# A nanobody against a response regulatory domain

Let us begin with an isoleucine, the middle one of three that close the target's chain. It sat at the end of a helix, offering a binder both a greasy side chain and a backbone for hydrogen bonding. Our target was a response regulatory domain-containing protein from unclassified Elusimicrobiota. Every structure and binding effect I describe was computed, and none was measured.

Target sequence: MGKKPLRILAIDDNLNCLRVAAKYLTLVGGHLVDVASSGTEGLKKAFELRPDLILLDMIMPDMNGLEVMDGLYTNADTREIPVIVVTGARVSESDYAVLKAKTNFMQLEEKPADFKKLLKTIEIII

Starting nanobody: QVQLVESVGGLVQPGDSLRLSCAASGPGSRAAVMAWFRQVPGKEREFVSHIKVLGRAAYADSVEGRFTISRDSAKRTVYLQMNTLAPEDTAAYYCAAMTEPSELLFSPEGYDSWGQGTLVTVSS

Modelled complex:
Amino acid sequence: MGKKPLRILAIDDNLNCLRVAAKYLTLVGGHLVDVASSGTEGLKKAFELRPDLILLDMIMPDMNGLEVMDGLYTNADTREIPVIVVTGARVSESDYAVLKAKTNFMQLEEKPADFKKLLKTIEIII
Amino acid sequence: QVQLVESVGGLVQPGDSLRLSCAASGPGSRAAVMAWFRQVPGKEREFVSHIKVLGRAAYADSVEGRFTISRDSAKRTVYLQMNTLAPEDTAAYYCAAMTEPSELLFSPEGYDSWGQGTLVTVSS
């Protein structure tokens, strides 16, 4: 069981996915969850809130997950925040290599998210 | 894949200190649970310490209070500060990484990447 609550930022343009993630991670995981519905909002909130962990969707209209990863990584204030990518689309081998090259990239998870597995991963790795 | 390179170990006297470092490199490298194991010839690798991504650490009973694990995520490097060394600490020390989550945090089987090892000798 995870003992220390984390501040988690979930970034996804799908409001239903955000609501489900926030509810599960709060009620079952005992964490504090903030949400962002775009990549631009996500970068701003990552800087302002300095969360312990970011959950990041790959496919978003204005700024995709790779662009958000780049924004987090190039800013010294956010480059150390661990990121778990949750995506409903297959990630190409080259895109995956770009993610893995970033020191704050932790893991890629497929949608629909298995939140029980996600909480266990947080407990093992974080 | 992920490559782990330990610093040069050494020969020291009982009571001395030594700091090991382990640098991660190569395609696909990432921050993960990092660990130190050690091995005396003829015995199995034994757990020494691990450190999770946000710095939570655990230690084998035999080294707790004397050894400290730490990490520098920006440099992709993990350190093992070994204080109050005794002849029983003589071993090959291995850096390991867990990139695929496993509940086997205290066993070599949970770790999927390994350094080549570095020898630490504490004279008797």

Numbering runs sequentially along each chain, without an antibody scheme.

That isoleucine was Ile125. At the outset, the binder's Val33, Lys52, Val53 and Pro101 gathered around it, while its Glu103 formed a salt bridge with the target's Lys120. This design was our first lead, and a script chose the mutations.

## L54F and P101A

Relative to the start, L54F with P101A made a far poorer predicted binder, and the pair was dropped. Leu54 in CDR2 had rested against the target's Asp52, Pro82 and Ile126, and Pro101 in CDR3 against its Thr121, Ile124 and Ile125. The variant could not be placed reliably, so crowding by phenylalanine and loss of proline's rigidity both remained possible causes.

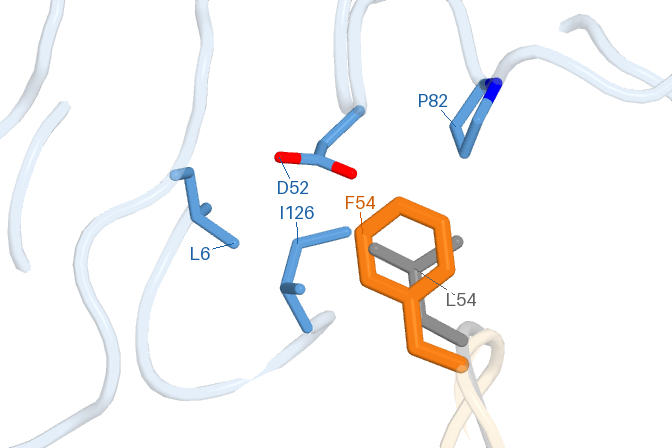
L54F near the target's Asp52, Pro82 and Ile126, with the old side chain gray, the new one orange and target residues blue. Here and below, any dashes link polar atoms that lie close in one sampled model; only those that persist from model to model count as bonds in the text.

## G28T and R30N

The model said G28T with R30N strengthened the interface, and this variant became the current lead. In CDR1, Thr28 packed against the target's Lys100, which glycine had only grazed. Arg30 had held the target's Met106, whereas Asn30 hydrogen-bonded to the backbone of Lys100 and Phe105. A short amide plausibly suited that exposed loop, though either mutation could have helped.

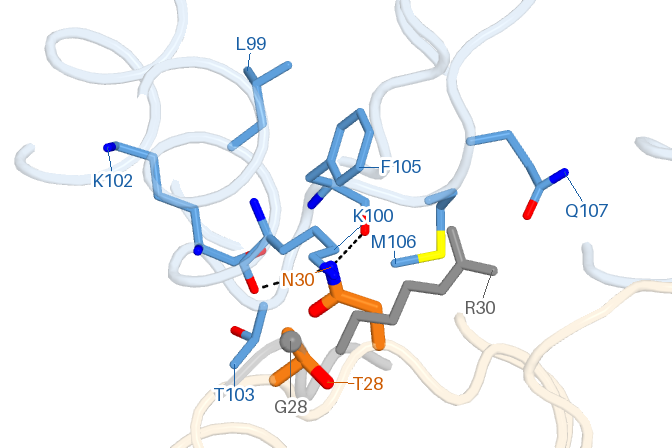
R30N and G28T beside the target's Lys100, Phe105 and Met106.

## K52I and P101Y

Grafting K52I and P101Y onto the current lead greatly loosened its predicted grip, so neither was kept. Lys52 in CDR2 had lain along the target's terminal isoleucines and hydrogen-bonded to its Glu123 backbone, a bond isoleucine's side chain cannot make. Tyrosine also added bulk where Pro101 had fitted. No trustworthy pose emerged to separate these effects.

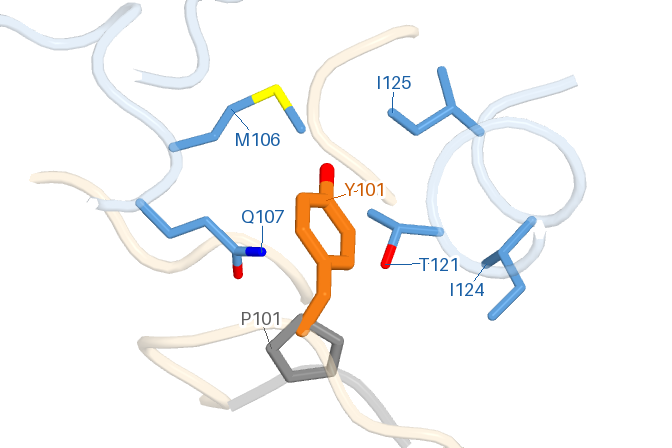
P101Y near the target's Gln107, Ile124 and Ile125.

## T28W and V53T

Once T28W and V53T were made, the modelled interaction was undermined, and the current lead stood. Trp28 still leaned on the target's Lys100. Thr53 kept valine's packing on the target's Pro82, Met106 and Ile126, and added a hydrogen bond to the Ile125 backbone. The contacts did not explain the decline, though burying a hydroxyl among greasy residues may have carried a cost.

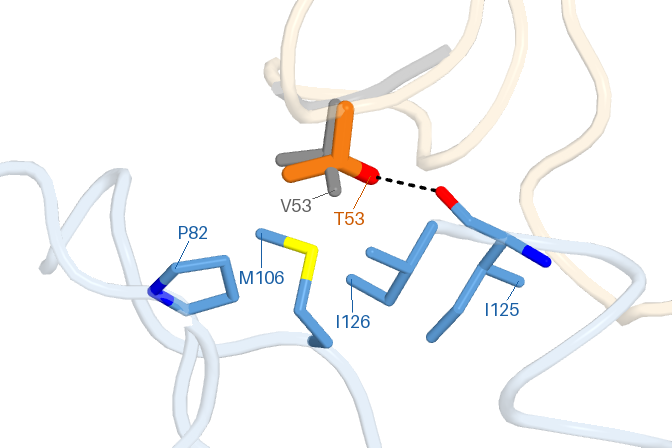
V53T among the target's Pro82, Met106, Ile125 and Ile126.

## A32G

As a result of A32G, predicted affinity increased, giving us a new lead. Ala32 in CDR1 had pressed on the target's Ile125. Glycine hardly reached it, but the binder's Val33 and Val53 now did, and its Thr99 backbone bonded to the target's Gln107. I would infer that removing the methyl group let the surrounding loops settle.

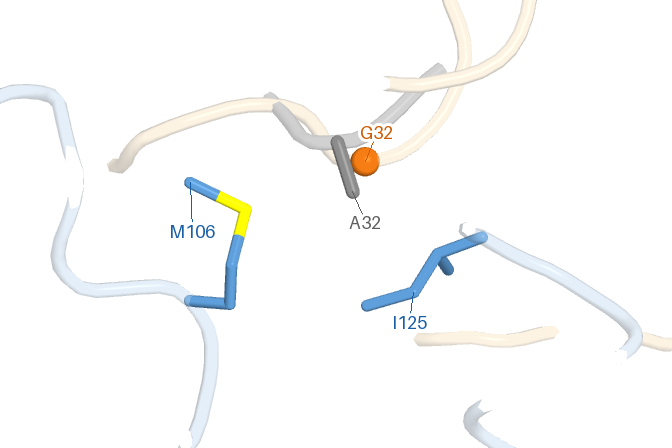
A32G beside the target's Met106 and Ile125.

## S29K and S102Y

Compared with the current lead, S29K with S102Y was predicted to bind better, and both were carried forward. Ser29 had merely brushed the target's Lys100. Lys29 stretched along Lys100, Phe105 and Met106, hydrogen-bonding to the Met106 backbone and to Gln107, as befits a long chain with a polar tip.

Nearby, the binder's Pro27 gained a backbone bond to Lys100, and its Asn30 switched its hydrogen bonding to the target's Thr103. Tyr102, like serine, stayed at the fringe of the target's Ile124. The contacts pointed toward lysine, but it was not tested alone.

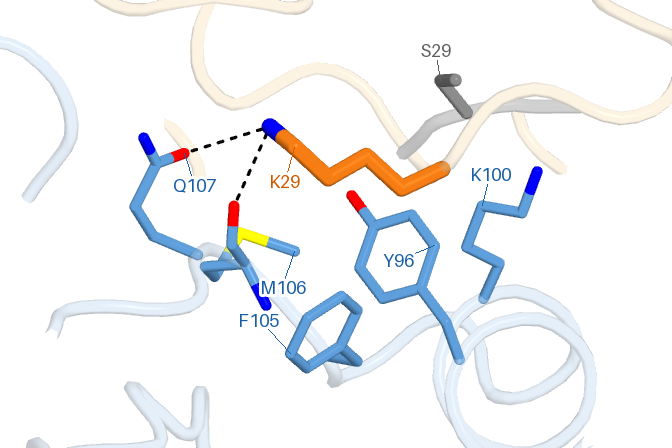
S29K alongside the target's Lys100, Phe105, Met106 and Gln107.

## M98L and E100L

In the model, M98L with E100L severely weakened the interface, and both were discarded. In CDR3, Met98 had been peripheral, while Glu100 had hydrogen-bonded to the target's Gln107. Both leucines only skimmed the target's Ile125, and CDR1 lost contacts too. A polar partner may therefore have suited Gln107 better.

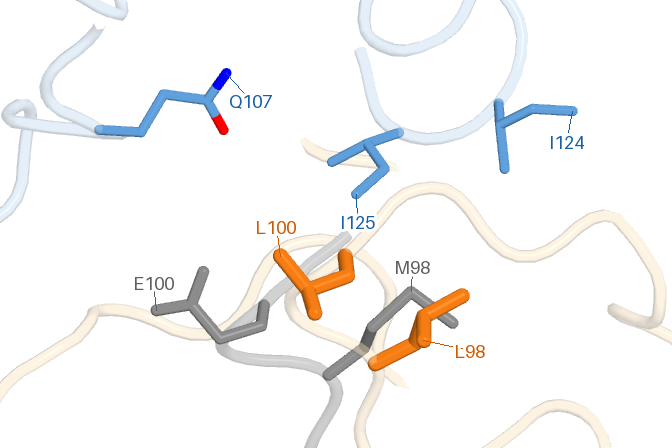
E100L and M98L near the target's Gln107, Ile124 and Ile125.

## G32A

Putting G32A into the current lead sharply loosened its computed grip, so glycine stayed. Alanine again packed on the target's Ile125, but the binder's Pro27 and Lys29 lost their bonds to the target's Lys100 and Gln107, respectively. Notice that a local contact apparently came at its neighbors' expense.

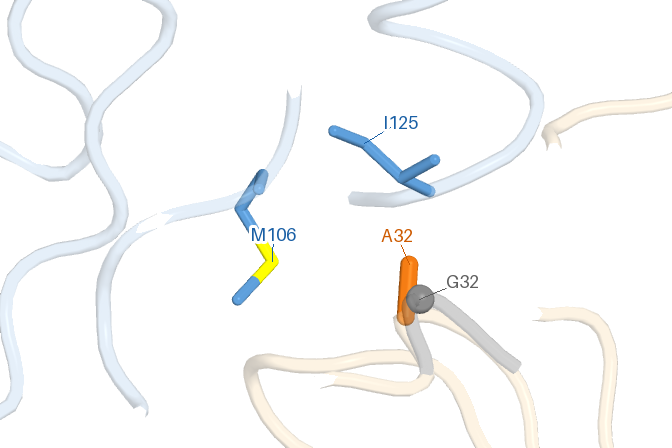
G32A next to the target's Met106 and Ile125.

## P27D

With P27D, the predicted interaction was badly undermined, and proline was retained. You might expect aspartate to pair with the target's Lys100, yet it scarcely made contact. Proline's backbone bond there vanished, along with much of the hold made by the binder's Lys29. The ring had probably helped to shape CDR1.

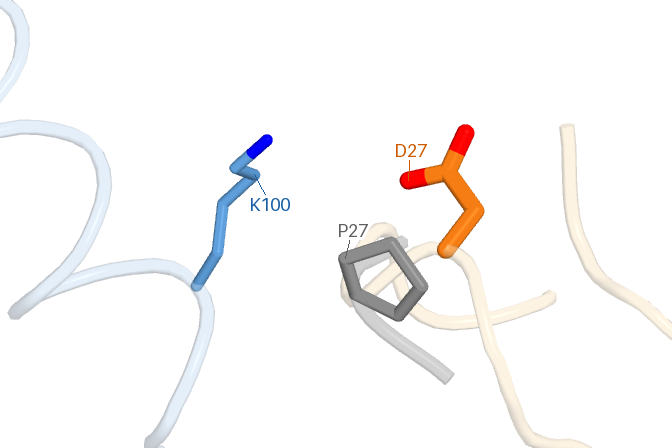
P27D beside the target's Lys100.

## K29S and N30R

Following K29S and N30R, expected affinity fell steeply, and the current lead remained. Arg30 reproduced asparagine's contacts with the target's Thr103 and Met106. Ser29, however, kept only the packing on the target's Phe105. That suggested lysine's reach mattered, although the paired reversion could not prove it.

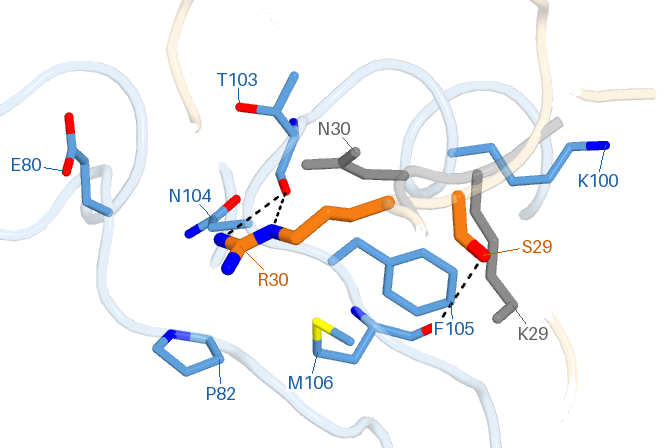
K29S and N30R near the target's Lys100, Thr103, Phe105 and Met106.

## K52D and Y102F

Against the current lead, K52D with Y102F gave a much poorer predicted binder and was set aside. No dependable pose was found. Tyr102 had been marginal, so I suspect the loss of Lys52: aspartate is too short to lie along the isoleucines, and brings negative charge toward the target's Glu123.

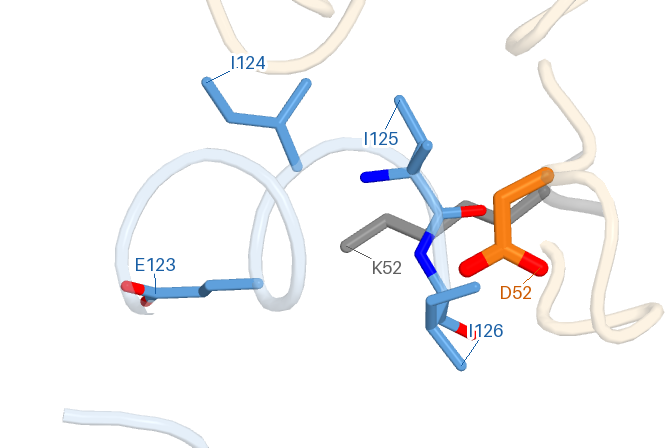
K52D, with the variant laid onto the earlier pose, near the target's Glu123 and Ile124 to Ile126.

## K29W and L54R

The model said K29W with L54R greatly weakened the interface, and neither went forward. Trp29 found no stable contact where lysine had both packed and hydrogen-bonded. Arg54 stayed on the target's Pro82 and Ile126, trading leucine's contact with Asp52 for a bond to the Glu80 backbone. That bond seemingly could not offset the losses in CDR1.

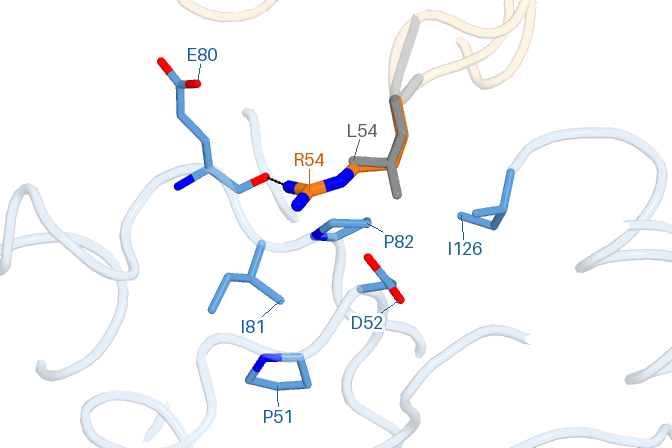
L54R among the target's Asp52, Glu80, Pro82 and Ile126.

## V33N

Grafting V33N onto the current lead drastically loosened its predicted grip, so valine stayed. Val33 in CDR1 had nestled against the target's Ile124 and Ile125, and with asparagine the binder had no convincing placement. A polar amide was probably a poor match for those hydrocarbon side chains.

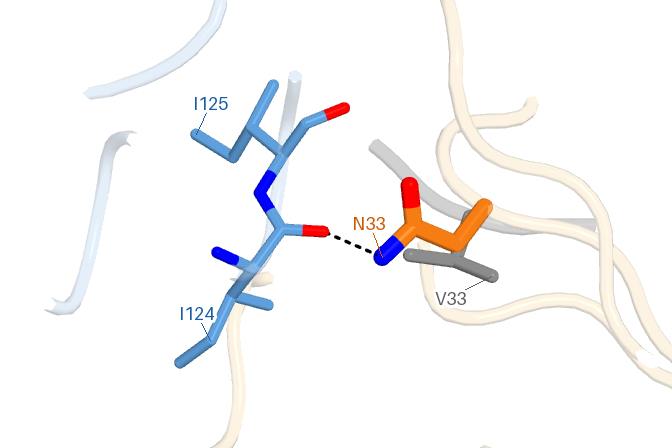
V33N facing the target's Ile124 and Ile125.

## P27D and L105W

Once P27D and L105W were made, the computed interaction was heavily undermined, and the pair was dropped. In CDR3, Trp105 packed on the target's Glu123 and Ile124, where leucine had made only glancing contact. But the pose shifted, Asp27 only grazed the target's Tyr96, and the binder's Lys29 lost its hydrogen bonds. Since P27D had already fared badly alone, we could say only that tryptophan did not rescue it.

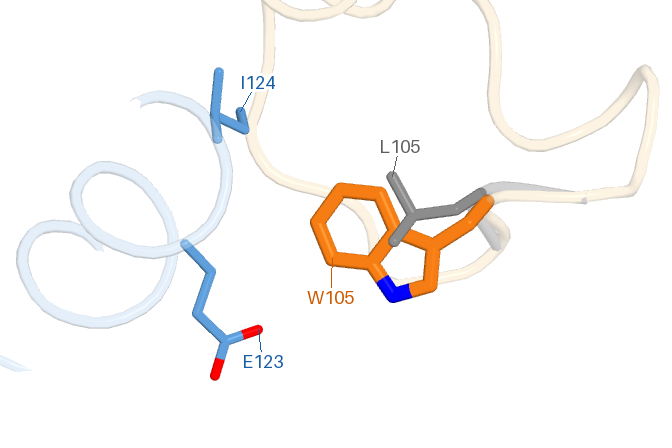
L105W near the target's Glu123 and Ile124, with the old binder laid onto the new pose.

## G32L

As a result of G32L, predicted affinity decreased, and glycine was kept. Leucine packed on the target's Met106 and Ile125, which glycine had hardly touched, but the binder's Lys29 and Asn30 stopped packing on Met106. The penalty was milder than alanine's, so size alone was no explanation; perhaps leucine's own packing repaid part of the disturbance.

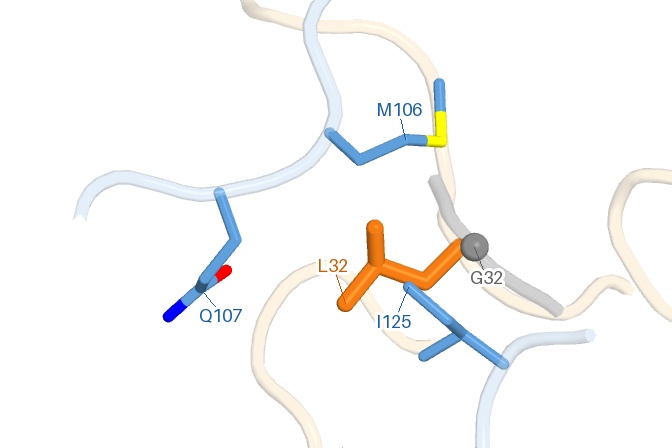
G32L near the target's Met106, Gln107 and Ile125.

## V33T and P101I

Relative to the current lead, V33T with P101I made a far poorer predicted binder, and neither was adopted. Thr33 exchanged valine's packing for a hydrogen bond to the target's Ile124 backbone. Ile101 still met the target's Ile124 and Ile125, but lacked proline's contacts with Gln107 and Thr121. Either loss of fit could have been responsible.

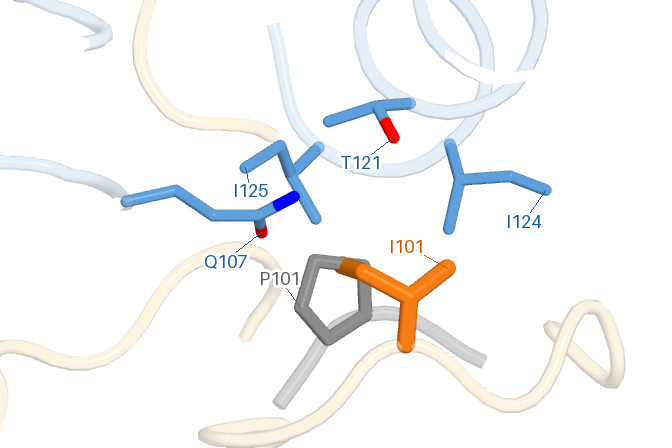
P101I near the target's Gln107, Thr121, Ile124 and Ile125.

## The resulting design

The best design carried G28T, S29K, R30N, A32G and S102Y. It was predicted to bind far better than the start, with a confidently modelled interface.

Final nanobody: QVQLVESVGGLVQPGDSLRLSCAASGPTKNAGVMAWFRQVPGKEREFVSHIKVLGRAAYADSVEGRFTISRDSAKRTVYLQMNTLAPEDTAAYYCAAMTEPYELLFSPEGYDSWGQGTLVTVSS

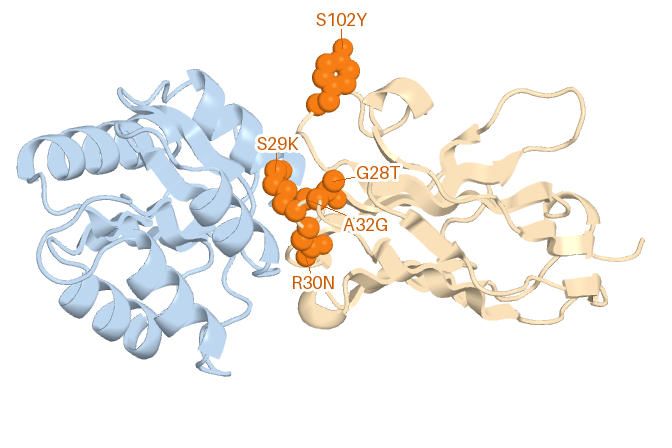
The final complex, with the target pale blue, the binder pale orange and side chains that differ from the start as orange spheres.

## What this target wants

The predictions favored hydrocarbon around the target's terminal isoleucines, supplied by the binder's Val33, Val53, Leu54 and Pro101, and by the stem of Lys52, which also bonded to the Glu123 backbone. Val53 paired backbone to backbone with Ile125.

Along the target's stretch from Lys100 to Gln107, they favored hydrogen bonding: a long lysine at binder position 29, asparagine at 30 and glutamate at 100, with Pro27 and Gly32 apparently setting the shape of CDR1. The binder's Glu103 kept its salt bridge to the target's Lys120, though it was never varied.

The clearest things to avoid, judging by single mutations, were aspartate at binder position 27, alanine or leucine at 32, and asparagine at 33. Paired mutations also cautioned against replacing Lys29, Lys52 or Pro101. Above all, the predictions favored a new contact only when the surrounding interface could accommodate it.